The site on SpiA, the sakacin P immunity protein of Lactobacillaceae, poses a problem of mixed chemistry: its mostly helical surface sets aliphatic side chains among acids, amides and a lysine. A binder must cover the nonpolar parts without stranding polar groups away from water. The binder here is a nanobody (VHH), and both chains are numbered sequentially rather than by an antibody convention. All structures and binding changes come from computational prediction, not from experiment.

Target sequence: MKWYSGGSERSEQAIITIKALLTDLQDASKGPALQTVLTTYQAELESKKASVPLILSRLNLAIANALQEDGLTLSAAQSEQVKAITALSNIRYGY

Starting nanobody, the initial working design: QVQLVESGGGLVQAGGSLRLSCAASGIISRIALMAWYRQDPGKQRALVARIFVTGLIFYDDSVKGRFTISRDNAKNTVHLQMNSLKPEDTAVYYCNADLYRSTDNYWGQGTQVTVSS

Predicted structure:
Amino acid sequence: MKWYSGGSERSEQAIITIKALLTDLQDASKGPALQTVLTTYQAELESKKASVPLILSRLNLAIANALQEDGLTLSAAQSEQVKAITALSNIRYGY
Amino acid sequence: QVQLVESGGGLVQAGGSLRLSCAASGIISRIALMAWYRQDPGKQRALVARIFVTGLIFYDDSVKGRFTISRDNAKNTVHLQMNSLKPEDTAVYYCNADLYRSTDNYWGQGTQVTVSS
């Protein structure tokens, strides 16, 4: 298997999934802590200053904490998209 | 700039089917996802289905097994096949698209779906 775009491809997929979730949350005016986490991590991924796997690992924890803080129950579609972001942090890079 | 035009809405009896289409035009090479939302009177829009250009697809639970989103790569068109329609599916359905490296997203004008009992 060829992994030549793993970091950039992973980052791009994470960014567009975050944007989709923000569209849902902002349109419904829900989840202020979650929106802050998503916006912050979108900016970090776009900056390209740090390891994408490290950013995604921190993002997954931050999402879990924000959901608890907001008292927010995600829809099935939203939950699956969060799971898709989590799956990106599990992709082995360079191996 | 991207323009989105929905079609395929209309009046149908419960148990029936409709196929919604959304044609994208303009600067479409940067489209990263397309989606269908619905809006009930007095409510905010809610996601029905989303398809990423990577092939990932997501559905709202209320439509799983009844609706299918698909993309026609050759025509830059997204479809929503709506089967086993129920009166609670009555809404205005909007097409939505997001682009790589853009802060804007784009919406169509909406198409009415009315399901009578």

For R50K+N105D, predicted binding is far weaker. In the working design, CDR2 Arg50 lies against target Ala20, forms a salt bridge with target Asp24 and hydrogen-bonds to target Gln81, while CDR3 Asn105 hydrogen-bonds to target Thr23. The mutant cannot be placed reliably. Lysine may be unable to reproduce the branched bonding of a guanidinium group, although the new acid could also be responsible.

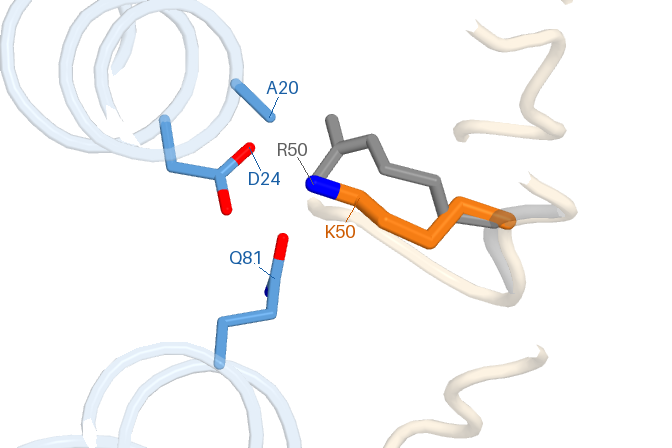
R50K overlaid on the earlier pose, with the old side chain gray, the new one orange and target Ala20, Asp24 and Gln81 blue. The close-ups each come from a single predicted structure, whose polar contacts are dashed; some don't hold up in repeat predictions, and the text doesn't count them.

The mutant F52H+L56Y ranks much lower. Within CDR2, Phe52 covers target Ile16 and Thr17, whereas Leu56 only grazes target Gln13. No dependable binding mode emerges afterwards. Polar histidine plausibly suits that patch poorly, but its effect is inseparable from that of the added tyrosine.

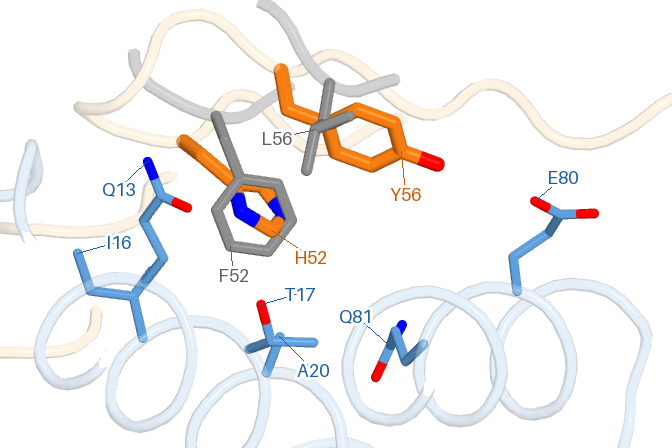
F52H+L56Y with target Gln13, Ile16, Thr17 and Ala20.

With F58K+N105H, predicted affinity decreases sharply. CDR2 Phe58 originally rests against target Glu80 and Gln81, and binder Asn105 bonds to target Thr23. Although lysine might be expected to pair with the glutamate, the mutant's orientation is too uncertain to assign contacts. Loss of the flat aromatic surface is one possible cause.

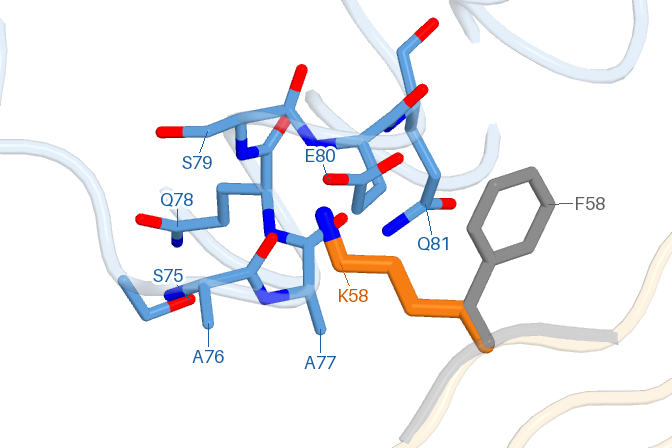
F58K overlaid on the earlier pose, beside target Ser75 through Gln81.

Predicted binding is greatly reduced by R50K+F52I+L99F. The substitutions replace the arginine paired with target Asp24, the ring covering target Ile16 and Thr17, and a CDR3 leucine whose backbone bonds to target Lys19. No reliable complex results. The recurrence of R50K casts suspicion on lysine without isolating it.

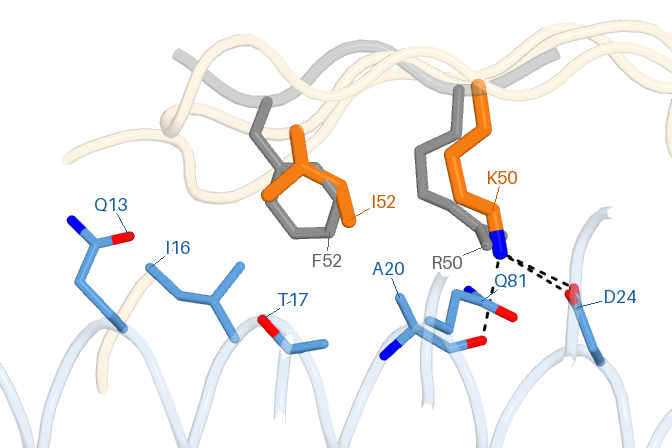
R50K+F52I with target Ile16, Thr17, Ala20, Asp24 and Gln81.

For D98L+T103N, both in CDR3, predicted binding is stronger. Binder Asp98 scarcely engages target Lys19, Ala20 and Thr23, whereas Leu98 packs against target Ile16, Lys19 and Ala20. Binder Asn103 adds a hydrogen bond to target Gln42, where threonine had no stable partner. Leucine probably covers this aliphatic surface without the cost of desolvating a carboxylate, though either substitution may supply the gain. Both enter the working design.

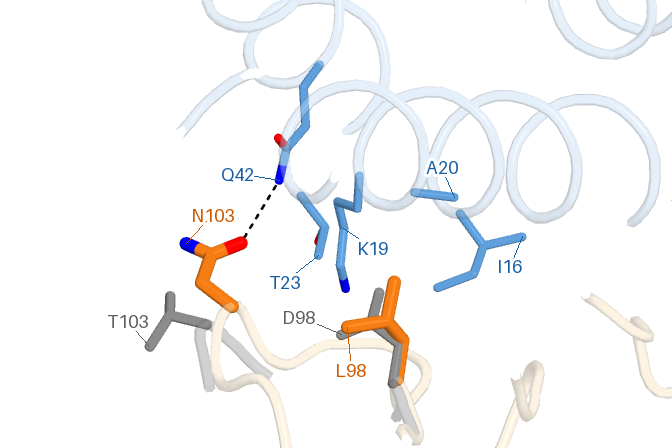
D98L+T103N with target Ile16, Lys19, Ala20, Thr23 and Gln42.

With L99G+S102T+N105Y, the modelled interface deteriorates severely. Binder Gly99 keeps the backbone bond to target Lys19, but position 102 exchanges its own for a hydrogen bond to target Glu46. Binder Tyr105 leans on target Lys19 instead of bonding to target Thr23. Despite new contacts, including a salt bridge from binder Arg30 to target Glu12, binder Leu98 leaves target Ile16, suggesting an unfavorable rearrangement of CDR3.

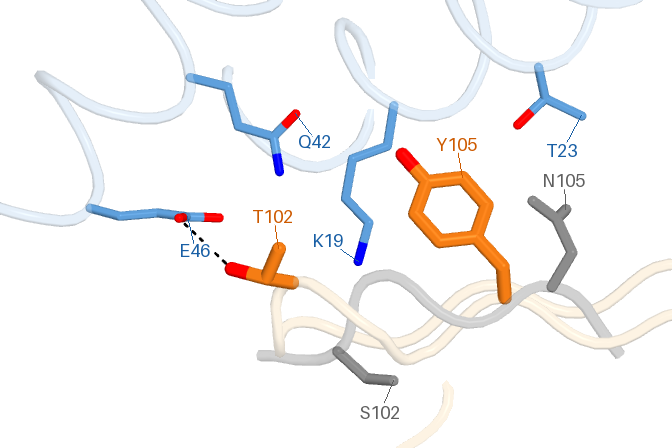
S102T+N105Y with target Lys19, Thr23, Gln42 and Glu46.

T54L+S102G ranks lower than the working design. In CDR2, Leu54 only brushes target Gln13, as threonine did, and CDR3 Gly102 preserves the backbone bond to target Lys19. Framework Gln44 loses a hydrogen bond to the backbone of target Asp27, while framework Tyr37 gains packing against target Asp24. These contacts do not clearly explain the decline.

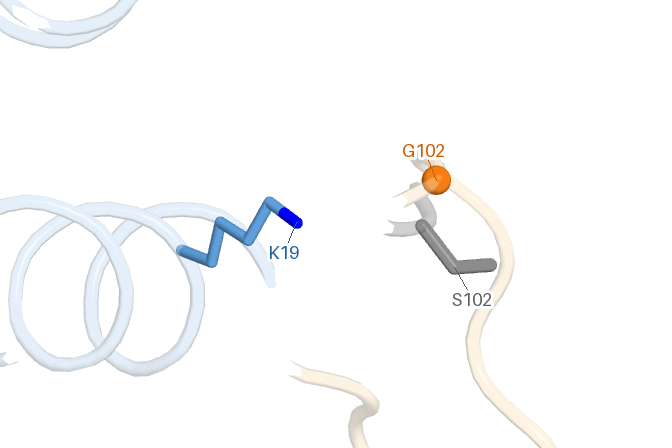
S102G beside target Lys19.

F52D+L56F makes predicted binding much weaker. A carboxylate replaces the ring over target Ile16 and Thr17, and a ring replaces the leucine skimming target Gln13. The mutant has no trustworthy placement. Burying charge against isoleucine is a likely penalty, although binder position 56 may contribute.

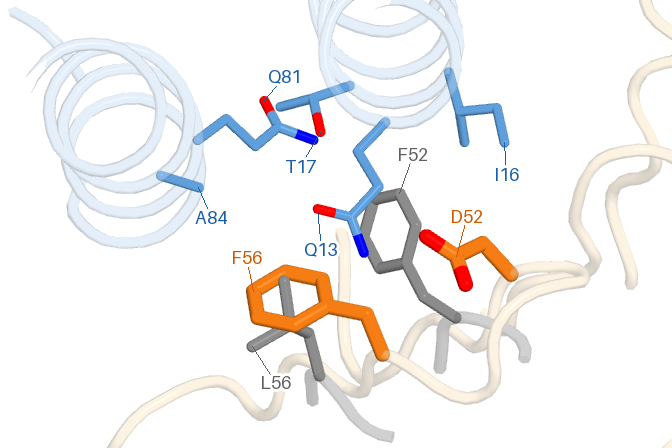
F52D+L56F with target Gln13, Ile16, Thr17, Gln81 and Ala84.

In F52W+T54N+R101G, predicted affinity decreases steeply. Binder Trp52 still covers target Ile16 and Thr17, and position 54 trades a marginal contact with target Gln13 for one with target Lys2. Removing CDR3 Arg101 eliminates a salt bridge to target Glu12. Binder Arg50 also loses target Ala20 and Gln81, perhaps because the bulky indole crowds it.

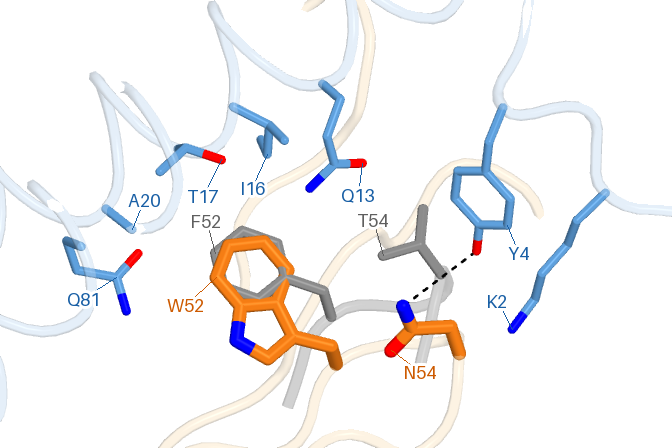
F52W+T54N with target Lys2, Gln13, Ile16, Thr17, Ala20 and Gln81.

Predicted binding is improved by F52L+T54F+N105R. Binder Leu52 maintains the packing against target Ile16 and Thr17, and Phe54 lies against target Gln13 and Ile16, a surface that threonine hardly reached. Binder Arg105 replaces the hydrogen bond to target Thr23 with packing and forms a salt bridge to target Asp27. Elsewhere, binder Arg50 gains a bond to the backbone of target Ala20, while framework Tyr37 loses its bond to target Asp24. Wider nonpolar coverage and charge pairing plausibly share the credit, and all three substitutions are carried forward.

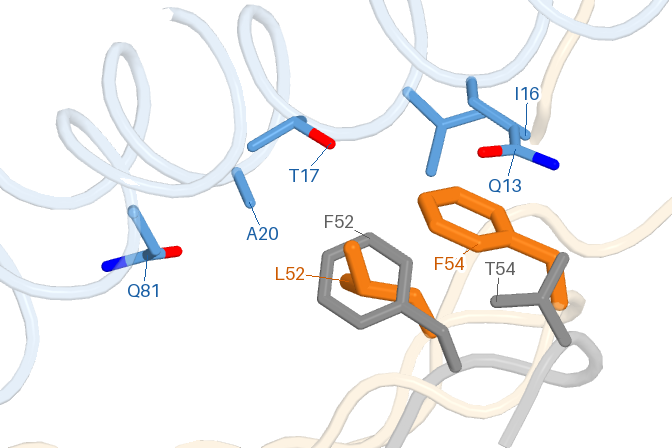
F52L+T54F with target Gln13, Ile16, Thr17, Ala20 and Gln81.

The mutant L52Y+L99W ranks far lower. Binder Tyr52 retains leucine's contacts with target Ile16 and Thr17, but Trp99 loses even the faint contact with target Lys19. Binder Leu33 and Arg50 both stop packing against target Ala20. As with tryptophan earlier, a large ring at binder position 52 may disturb its neighbors while keeping its own partners.

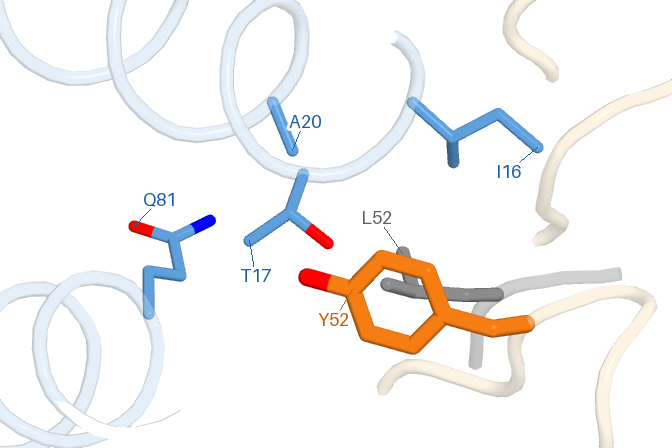
L52Y with target Ile16, Thr17, Ala20 and Gln81.

With L52D+F54Y, predicted binding is strongly reduced. Binder Asp52 keeps target Ile16 but loses target Thr17, while Tyr54 preserves the ring's packing and adds a hydrogen bond to target Glu12. Binder Arg50 loses its hydrogen bonds to target Ala20, Thr23 and Gln81. The new carboxylate may divert this nearby arginine, at a cost that tyrosine does not repay.

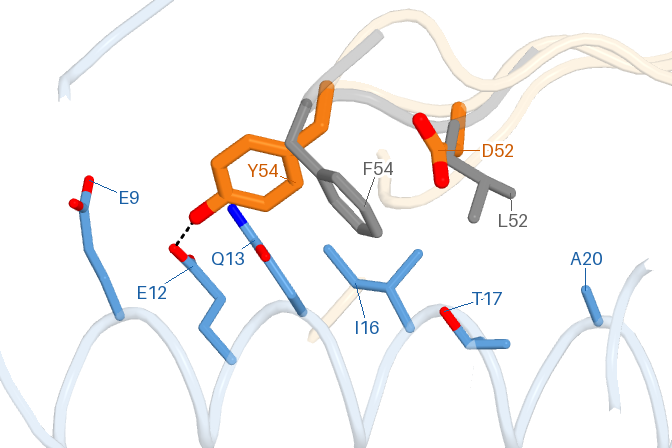
L52D+F54Y with target Glu12, Gln13, Ile16 and Thr17.

Predicted affinity decreases for L33A+L52F+N103T. Shortening CDR1 Leu33 removes its contact with target Ala20, and CDR3 Thr103 only skims target Lys19, to which asparagine is hydrogen-bonded in the working design. Binder Phe52 extends beyond leucine's footprint to target Ala20 and Gln81. The nanobody shifts, gaining CDR1 backbone bonds to target Tyr4 but losing the bonds from binder Arg50 to target Ala20 and Thr23, apparently a poor exchange.

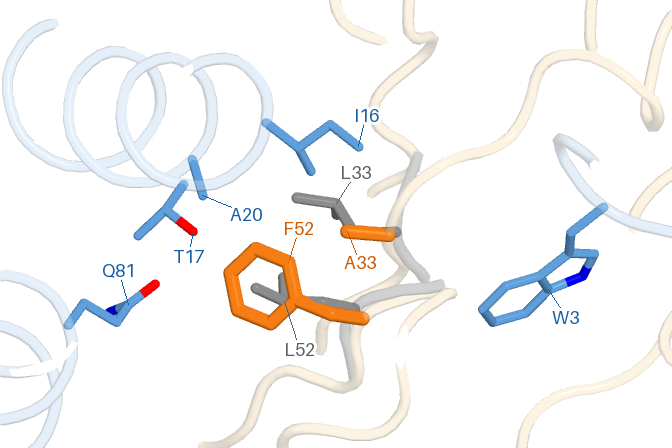
L33A+L52F with target Trp3, Ile16, Thr17, Ala20 and Gln81.

With V53S+L99M, the modelled interface improves. CDR2 position 53 makes only glancing contact with target Ile16 before and after, and the same holds for CDR3 position 99 and target Lys19. The contacts therefore leave the gain unexplained. Both substitutions join the working design.

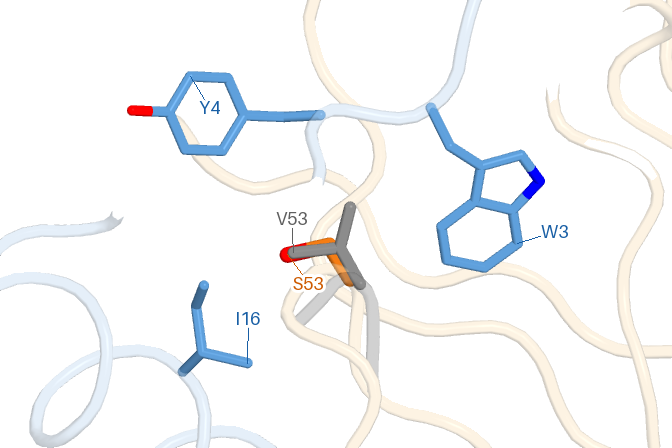
V53S with target Trp3, Tyr4 and Ile16.

For L33R+R50Y, predicted binding is weaker. Binder Tyr50 merely rests against target Gln81, giving up arginine's hydrogen bonds and its salt bridge to target Asp24. Binder Arg33 takes over that salt bridge while keeping leucine's contact with target Ala20. Relocating the charge seems to restore only part of what Arg50 provides.

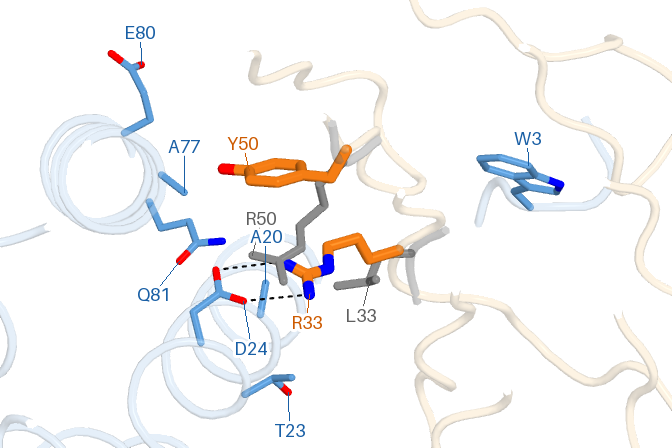
L33R+R50Y with target Ala20, Thr23, Asp24 and Gln81.

A32V+L33R+R50T ranks much lower. CDR1 Val32 adds target Tyr4 to alanine's contact with target Ile16, and binder Arg33 again pairs with target Asp24. Binder Thr50, however, holds none of arginine's contacts. The larger decline than with tyrosine may reflect threonine's short reach, though A32V confounds the comparison.

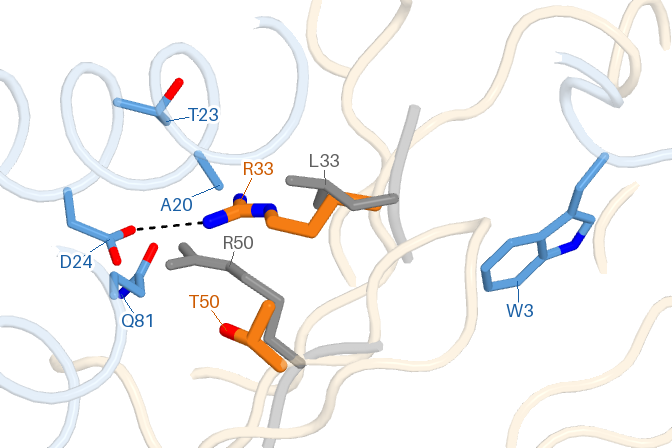
L33R+R50T with target Trp3, Ala20, Thr23, Asp24 and Gln81.

S29W+R50N+F54N greatly reduces predicted binding. CDR1 position 29 has no stable partner as either serine or tryptophan. Binder Asn54 still meets target Gln13 and Ile16, with less nonpolar surface than phenylalanine, and Asn50 only grazes target Ala20 and Gln81. Loss of the arginine's polar network is a probable contributor.

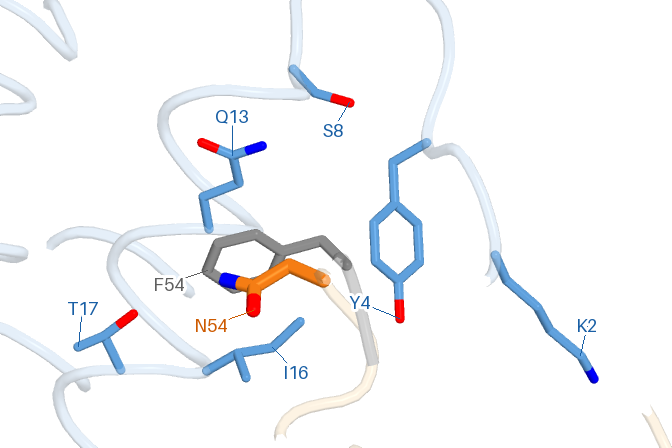
F54N with target Tyr4, Gln13, Ile16 and Thr17.

The best design overall carries F52L+V53S+T54F+D98L+L99M+T103N+N105R. It ranks far higher than the starting nanobody, and its interface is predicted with confidence.

Final sequence: QVQLVESGGGLVQAGGSLRLSCAASGIISRIALMAWYRQDPGKQRALVARILSFGLIFYDDSVKGRFTISRDNAKNTVHLQMNSLKPEDTAVYYCNALMYRSNDRYWGQGTQVTVSS

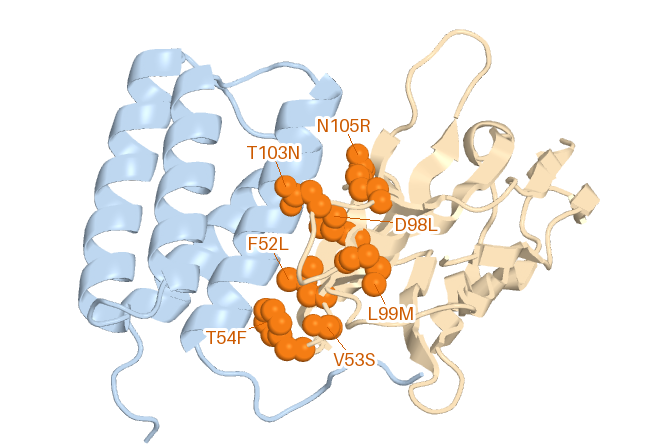
The whole final complex, with SpiA pale blue, the nanobody pale orange and side chains that differ from the start as orange spheres.

The predictions favor nonpolar cover over target Ile16 and Ala20, bordered by arginines that meet the target's acids. Binder Arg50 appears central, joining target Ala20, Thr23, Asp24 and Gln81; every mutant replacing it ranks lower, although each also carries other substitutions. Binder Arg105 pairs with target Asp27, and binder Arg30 with target Glu12. The favored packing comes from a moderately sized hydrophobic residue at binder position 52, aromatic rings at 54, 58 and 100, alanine at 32 and leucines at 33 and 98. In CDR3, Asn103 and the backbone of Ser102 supply hydrogen bonds to target Lys19.

Because the substitutions come in groups, the cautions are inferences. The predictions disfavor acid, histidine or rings larger than phenylalanine at binder position 52, lysine at 58, and the glycine-containing CDR3 combinations tried. Above all, they disfavor new peripheral contacts gained at the expense of the network around binder Arg50.